# Designing an antibody Fv against a bacterial lipoyl-binding domain-containing protein

Target sequence: MAFEFKLPDLGEGLEEGEIVQWLVKEGDAVTEDQPMVKVLTDKAEVEIPSPKAGTITKLHAADGDKVKVGATLVEIDEA

Starting Fv, with heavy (HC) and light (LC) chains each numbered sequentially: VH: EVQLVESGGGLVQPGGSLRLSCAASGFPIYEAVIHWVRQAPGKGLEWIGEIKPIDDESNVHEKFKDRFTISVDKAKNSAYLQMNSLRAEDTAVYYCTRPPYITEVEEIPGVWGQGTLVTVSS VL: DIQLTQSPSSLSASVGDRVTITCRASESISLKGKNFLQWYQQKPGKAPKLLIYAASNLQSGVPSRFSGSGSGTDFTLTISSLQPEDFATYYCQQYLRRLTFGQGTKLEIK

Predicted structure:
């Protein structure tokens, strides 16, 4: 079952994050809570975990891109 | 359509433990910051803590952090408040809430649950 | 923590009156033109009801006689024509960092 995973609420009034580094690529299997991407916010770097196990089918941003809260980051085919 | 519903409240003896649930519907809980707040009888609202989707750990107010823990179960689309070593002063209505947050196109309004009563009685 | 102070702590007013309640934050709760303030109504024995978010946005289902304004550290809730069902306690609440709440304003209808 495929779904779009969106950049979640970062809290503290933050509207966006910058992709520092993807930790997965298209075709990779992921487990629930596996870190997928490092994102820089307001001088804090956080890792965004996968919400579900599955297969990465598409990345919607590249390293260095700014992504808004609520925008699609990745498509996952749920196991 | 968007809801938070608390459950798991009840009567518990001092020193006991209780786990409260906050079931989300109409949105994936892993997109949101969830807060727990309580209101003792006749008192104002008191912040307990929060859990952010980007953090592994809850951020619980210093007053509670030795006894209370916040967690999320993404599969059940629910957040939890684990309360240990309960005291009479923990008697309150407990609420979960999702504050408003900003997306690319709009500010999403917040959601407040109906509350669940915890009574700690000796 | 960001402290919120409401004024007045209580007031009495008649049906049809215009009522104003203020909320002052100990530091700015505005960021990039957005205000991180909500207003709640709470009646005895009931859960809080959302009225206003982002300082001025009316929550769905809330009567248009309620309005909010302000920015930075100073915010106002206004009820333009008080109705009997508006007897309640009103709270402001910030959501920029953690959540903190004003002490409340009790509104009595004469």
């Amino acid at each position: 079952m495929a779904f779009e995973f969106k950049l979640p609420d970062l809290g503290e009034g933050l509207e966006e994050g910058e992709i520092v580094q993807w930790l997965v690529k298209e075709g990779d299997a992921v487990t629930e809570d596996q870190p997928m991407v490092k994102v820089l916010t307001d001088k804090a770097e956080v890792e965004i975990p996968s919400p579900k196990a599955g297969t990465i089918t598409k990345l919607h941003a590249a390293d260095g891109d700014k992504v808004k809260v609520g925008a699609t980051l990745v498509e996952i085919d749920e196991a | 359509e968007v809801q938070l519903v608390e459950s798991g409240g009840g009567l518990v003896q001092p020193g006991g433990s209780l786990r409260l649930s906050c079931a989300a519907s109409g949105f994936p809980i892993y997109e949101a910051v969830i807060h727990w707040v309580r209101q003792a009888p006749g008192k104002g609202l008191e912040w307990i803590g929060e859990i952010k989707p980007i953090d592994d750990e809850s951020n619980v107010h210093e007053k509670f952090k030795d006894r209370f823990t916040i967690s999320v179960d993404k599969a059940k689309n629910s957040a939890y408040l684990q309360m240990n070593s309960l005291r009479a002063e923990d008697t309150a209505v407990y609420y979960c809430t999702r504050p408003p947050y900003i997306t690319e196109v709009e500010e999403i309004p917040g959601v407040w649950g109906q509350g669940t009563l915890v009574t700690v009685s000796s | 923590d960001i402290q919120l102070t409401q004024s007045p702590s209580s007031l009495s007013a008649s049906v049809g009156d215009r009522v104003t309640i203020t909320c002052r934050a100990s530091e700015s709760i505005s960021l990039k033109g957005k205000n991180f303030l909500q207003w709640y109504q709470q009646k005895p024995g009931k859960a809080p009801k959302l009225l206003i978010y982002a300082a001025s946005n009316l929550q769905s289902g809330v009567p248009s006689r309620f309005s909010g304004s302000g920015s930075g550290t100073d915010f106002t809730l206004t009820i333009s024509s008080l109705q009997p069902e508006d007897f309640a306690t009103y709270y402001c609440q910030q959501y920029l960092r953690r959540l903190t709440f004003g002490q409340g304003t009790k509104l009595e209808i004469k």

Every structure and binding outcome here comes from computational prediction rather than measurement.

## The CDR-H3 loop

Problem 1. Is the predicted effect of HC Tyr101Phe on affinity positive, negative or null?

Solution. Strongly negative, so the starting design stays. HC Tyr101 rests against target Asp9 and Val69, whereas the variant cannot be placed reliably on the target. Phenylalanine keeps the ring and lacks only the hydroxyl, suggesting that this polar group matters, although no hydrogen bond is identified to explain why.

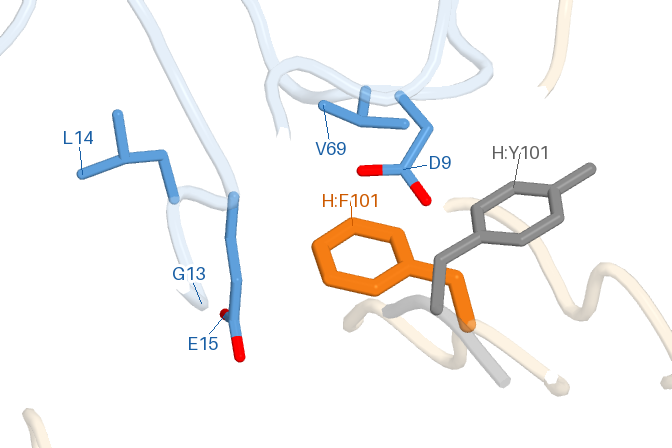
HC Tyr101Phe near target Asp9, Glu15 and Val69, with the old side chain gray, the new one orange and target residues blue. Throughout, dashed lines are the polar contacts of just the one model drawn; only those that persist from model to model count as bonds in the text.

Problem 2. Is HC Pro99Asn a predicted upgrade over the starting design?

Solution. Yes, and it is carried forward. HC Pro99 has no lasting target contact, while asparagine grazes target Asp9. In CDR-H2, HC Asp55 gains packing against target Val46 and hydrogen bonds to the backbone of target Glu47. Removing a rigid proline may let the binder settle differently.

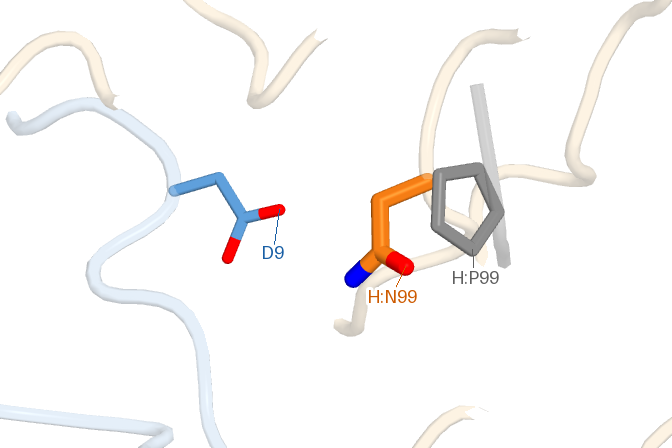
HC Pro99Asn beside target Asp9.

## CDR-H2 and the other binding loops

Problem 3. After HC Ile54Tyr, does predicted binding go down?

Solution. Yes, it goes down, and isoleucine stays. Both residues lie against target Leu10, Val46 and Ile48, and tyrosine adds a hydrogen bond to that leucine's backbone. However, HC Asp55 loses its hold on target Val46 and Glu47. The larger ring may nudge its neighbor off this strand.

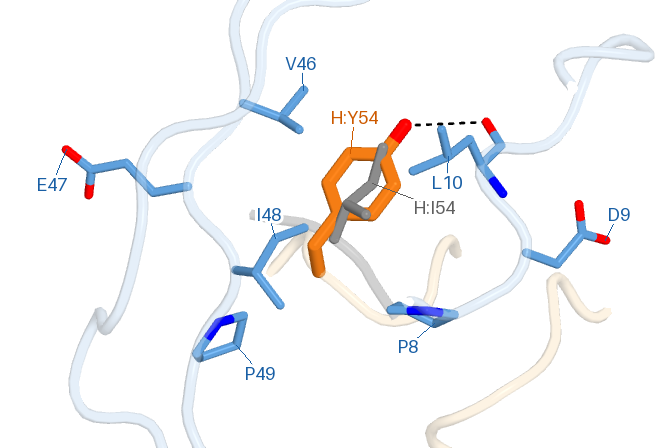
HC Ile54Tyr among target Leu10, Val46 and Ile48.

Problem 4. Which word fits the modelled binding of HC Val33His+Ile54Val+Asp55Val+Ile108Lys: stronger or weaker?

Solution. Weaker, by far, and the edits are discarded. Beforehand, HC Val33 meets target Asp9, HC Ile54 and Asp55 engage the strand around target Glu47, and HC Ile108 has no stable contact. Afterward, no trustworthy bound arrangement emerges, and no single edit can be blamed.

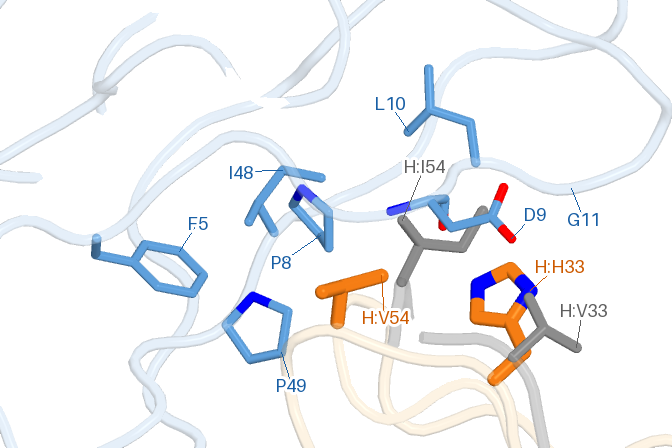
HC Ile54Val and Val33His laid onto the earlier pose, near target Asp9, Leu10 and Ile48.

Problem 5. For predicted binding, is HC Ile54Phe + LC Lys34Arg an upgrade or a downgrade?

Solution. A large downgrade, so neither is kept. In CDR-L1, arginine turns a glancing contact with target Glu15 into packing and a salt bridge. HC Phe54 retains target Leu10 and Ile48 but trades Val46 for Pro8, and HC Asp55 again loses its strand contacts. The resemblance to round 3 implicates the ring, though the edits are not separated.

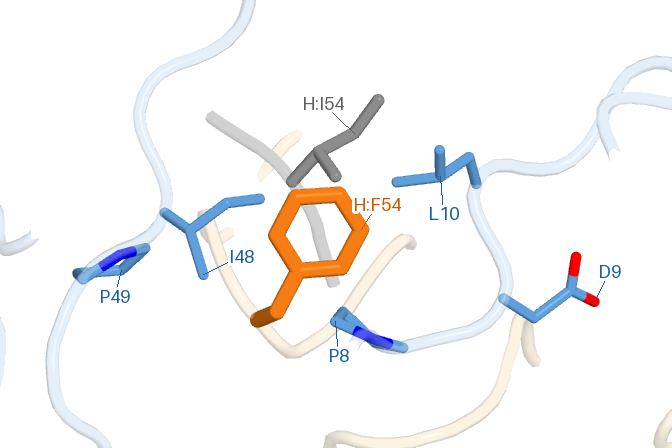
HC Ile54Phe near target Pro8, Leu10 and Ile48, with the old binder laid onto the new pose.

Problem 6. Would passing over HC Val105Ile mean missing a better predicted binder?

Solution. No, it is expected to bind about equally, and valine stays. Neither side chain makes steady target contact from this CDR-H3 position, so the extra carbon probably has nothing to grip.

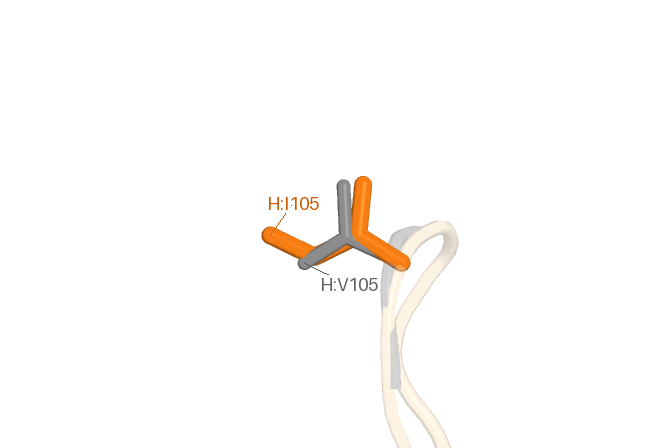
HC Val105Ile, with no target residue close enough to draw.

Problem 7. Is the computed effect of HC Ile54Arg+Asp55Tyr+Tyr101Ser+Glu104Asp on affinity positive, negative or null?

Solution. Sharply negative, and nothing is retained. The original CDR-H2 pair holds target Leu10 and the Val46 to Ile48 stretch. HC Tyr101 meets target Asp9 and Val69, while HC Glu104 touches target Lys68 and Ala71 and shares a backbone hydrogen bond with Val69. The variant yields no dependable complex, perhaps because both patches are disturbed together.

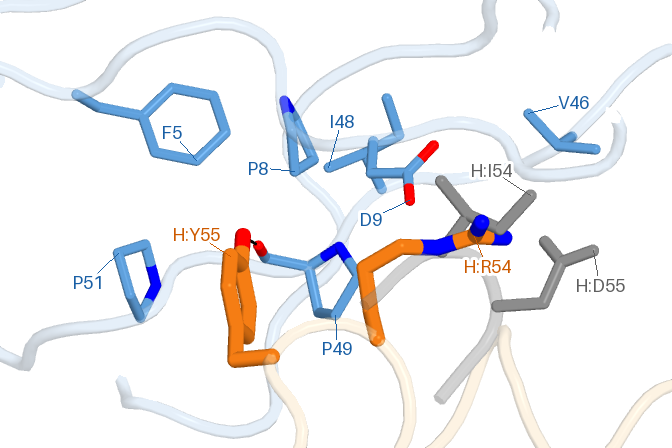
HC Ile54Arg and Asp55Tyr near target Phe5, Val46 and Ile48.

Problem 8. Is HC Val33Leu+Asp55Phe a predicted upgrade over the best design so far?

Solution. Yes, and both edits carry forward. In CDR-H1, leucine keeps valine's contact with target Asp9. HC Phe55 gives up aspartate's contacts with target Val46 and Glu47 to lie against Leu10, Ile48 and Pro49, a nonpolar surface that plausibly suits a ring better than a charge. Still, neither edit is tested alone.

Nearby, HC Ile54 leaves target Val46 and gains Phe5 and Pro8, while HC Pro53 loses that proline. HC Lys52 exchanges its salt bridge with target Glu12 for a hydrogen bond to the backbone of target Leu10.

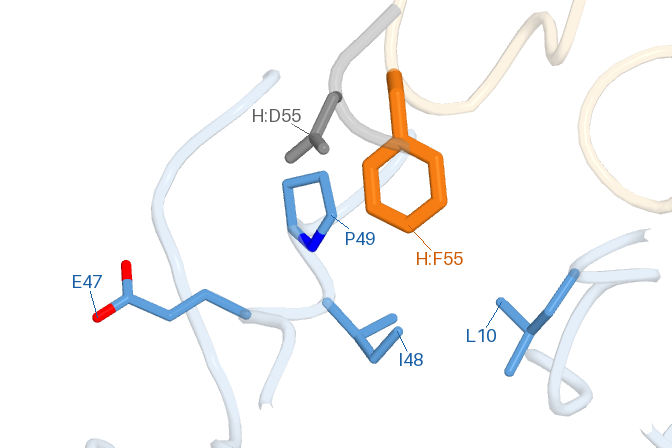
HC Asp55Phe near target Leu10, Ile48 and Pro49, with the old binder laid onto the new pose.

Problem 9. After HC Ile34Met+Lys52Leu+Val105Ile+Gly110Ser, does predicted binding go down?

Solution. No, it goes up, and all four edits are kept. HC Leu52 replaces lysine's hydrogen bond to target Leu10 with packing on the same residue, possibly extending the hydrophobic patch. The other edited positions have no steady target contact before or after. Elsewhere, HC Asn99 gains a hydrogen bond to target Asp9, and HC Thr103 leaves target Gly70. Credit belongs to the set as a whole.

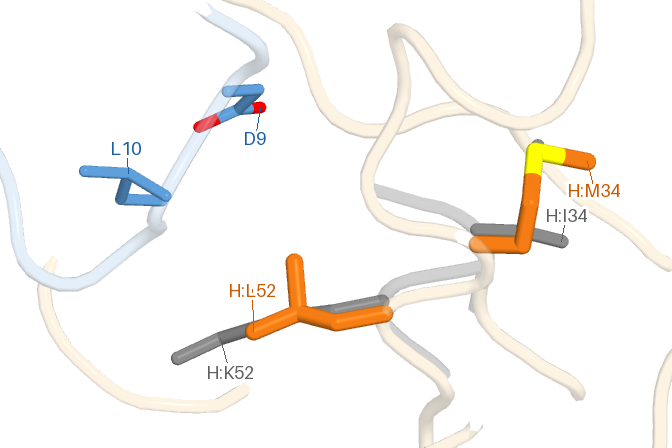
HC Lys52Leu and Ile34Met with target Asp9 and Leu10.

Problem 10. Is modelled binding stronger or weaker with HC Leu52Ile+Ile54Lys?

Solution. Much weaker, so the pair is dropped. HC Leu52 covers target Leu10, and HC Ile54 sits among target Phe5, Pro8, Pro49 and Pro51, but the variant finds no convincing placement. Burying lysine's charge there is probably costly, although the altered branching at HC position 52 may contribute.

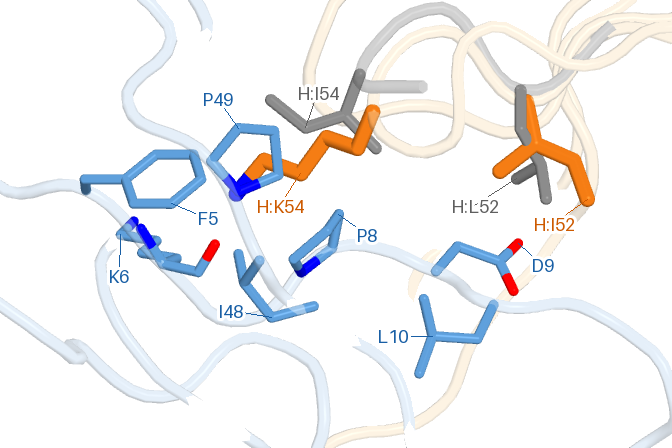
HC Ile54Lys and Leu52Ile laid onto the earlier pose, near target Phe5, Pro8 and Leu10.

## CDR-H3, CDR-L3 and CDR-H1

Problem 11. For predicted binding, is HC Glu104Arg + LC Leu96Glu an upgrade or a downgrade?

Solution. A steep downgrade, and neither is adopted. HC Glu104 leans on target Lys68, whereas arginine makes no stable contact. LC position 96 skims target Glu12 and Gly13 either way, and LC Lys34 loses its packing against target Glu15. Each edit puts a charge near a like one, so repulsion could arise at either site.

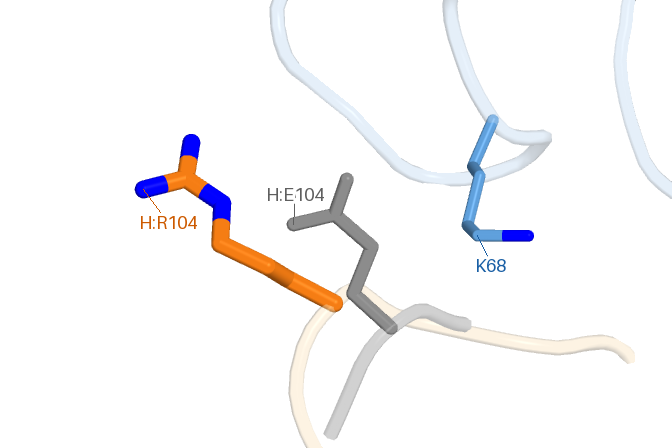
HC Glu104Arg beside target Lys68.

Problem 12. Would passing over HC Glu31Ile mean missing a better predicted binder?

Solution. No, expected binding declines greatly, and glutamate stays. Isoleucine preserves the packing against target Lys6 and the backbone hydrogen bond with Asp9, and also reaches Pro8. HC Tyr30 even gains contacts with target Phe3 and the Lys6 backbone. These contacts do not explain the decline, though lost attraction between glutamate and target Lys6 might.

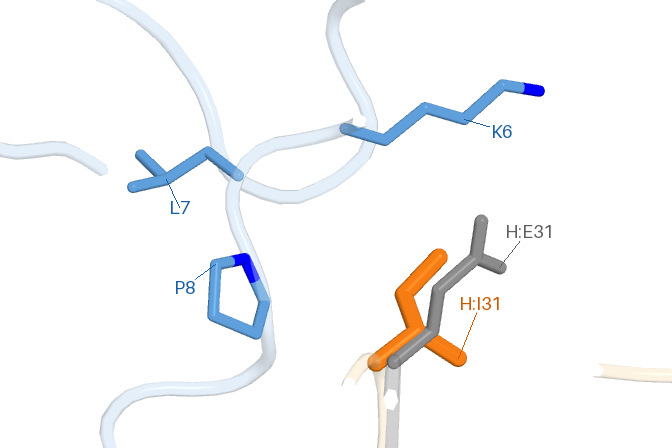
HC Glu31Ile near target Lys6, Leu7 and Pro8.

Problem 13. Is the predicted effect of LC Leu96Gly on affinity positive, negative or null?

Solution. Negative, so leucine remains. Both residues only brush target Glu12 and Gly13, leaving the result unexplained by contacts. Leucine may support the shape of CDR-L3 in a way flexible glycine cannot.

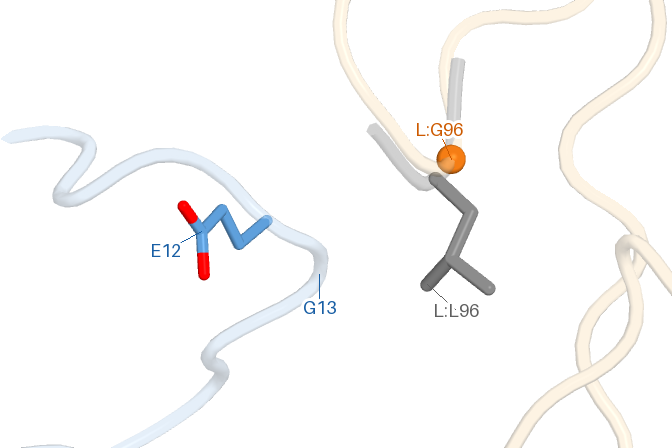
LC Leu96Gly beside target Glu12 and Gly13.

Problem 14. Is HC Ala32His+Leu33Asn+Tyr101His+Glu104Trp a predicted upgrade over the best design so far?

Solution. No, it is a major downgrade and is set aside. HC Ala32 lightly touches target Asp9, HC Leu33 and Tyr101 press against it, and HC Tyr101 and Glu104 meet target Val69 and Lys68, respectively. The variant has no reliable binding geometry. Reshaping the surroundings of target Asp9 may be responsible, but individual effects are unresolved.

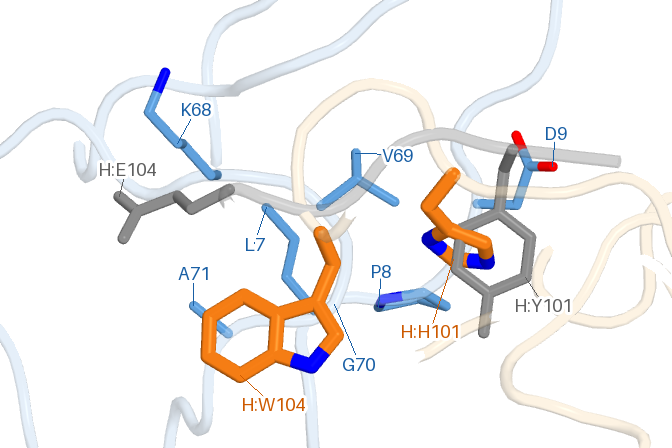
HC Tyr101His and Glu104Trp near target Asp9, Lys68 and Val69.

Problem 15. After HC Asn99Ala+Pro100Leu+Ile102Pro+Glu104Trp, does predicted binding go down?

Solution. Yes, steeply, and the edits are rejected. Alanine loses asparagine's hydrogen bond to target Asp9, which HC position 100 still only grazes. HC position 102 shifts its faint contact from target Glu15 to Val69 and Gly70. Tryptophan keeps target Lys68, reaches Glu15 and bonds to the Val69 backbone, while HC Tyr101 gains hydrogen bonds to the backbones of target Leu7 and Gly70.

However, HC Glu31 stops packing against target Lys6, as does LC Lys34 against target Glu15. The lost polar and charged pairings may outweigh the additions.

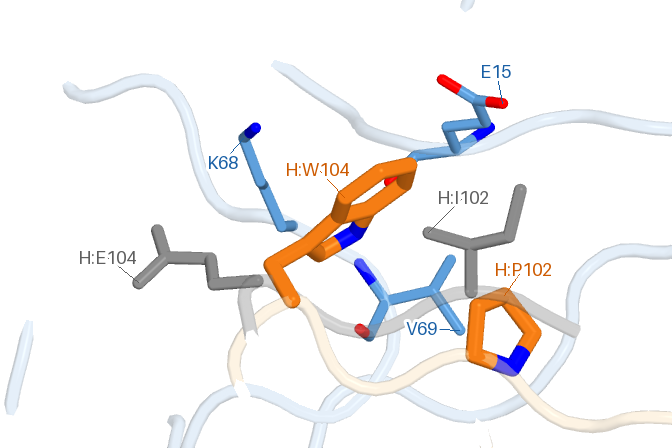
HC Glu104Trp and Ile102Pro near target Glu15, Lys68 and Val69.

## The whole interface

The best design overall combines rounds 2, 8 and 9, giving HC Val33Leu+Ile34Met+Lys52Leu+Asp55Phe+Pro99Asn+Val105Ile+Gly110Ser. It is predicted to bind far better than the start, with a confidently modelled interface.

Final sequences: VH: EVQLVESGGGLVQPGGSLRLSCAASGFPIYEALMHWVRQAPGKGLEWIGEILPIFDESNVHEKFKDRFTISVDKAKNSAYLQMNSLRAEDTAVYYCTRNPYITEIEEIPSVWGQGTLVTVSS VL: DIQLTQSPSSLSASVGDRVTITCRASESISLKGKNFLQWYQQKPGKAPKLLIYAASNLQSGVPSRFSGSGSGTDFTLTISSLQPEDFATYYCQQYLRRLTFGQGTKLEIK

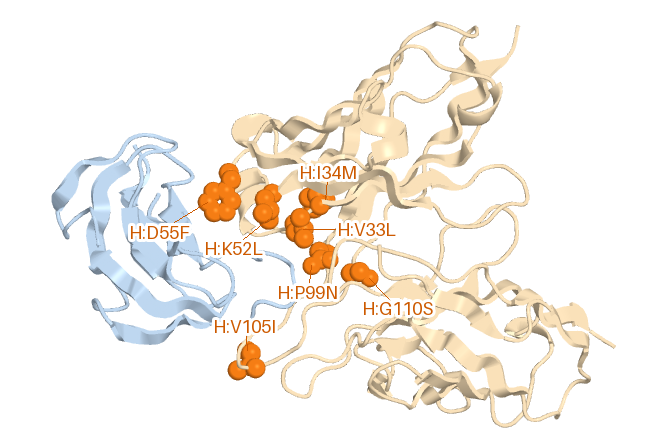
The final complex, with the target pale blue, the binder pale orange and side chains that differ from the start as orange spheres.

The predictions favor a hydrophobic CDR-H2: HC Leu52 on target Leu10, HC Ile54 against target Phe5 and nearby prolines, and HC Phe55 over target Leu10, Val46, Ile48 and Pro49. Around target Asp9, they favor aliphatic HC Leu33, hydrogen-bonding HC Asn99 and HC Tyr101 with its hydroxyl intact.

Complementary charges complete the modelled site. HC Glu31 and Glu104 meet target Lys6 and Lys68, framework HC Lys74 pairs with target Glu32 and Asp33, and LC Lys32 and Lys34 pair with target Asp42 and Glu15.

The predictions argue against tyrosine at HC 54, phenylalanine at HC 101, isoleucine at HC 31 and glycine at LC 96. Positive charges at HC 54 or 104 also look unfavorable, though that evidence comes only from combined edits.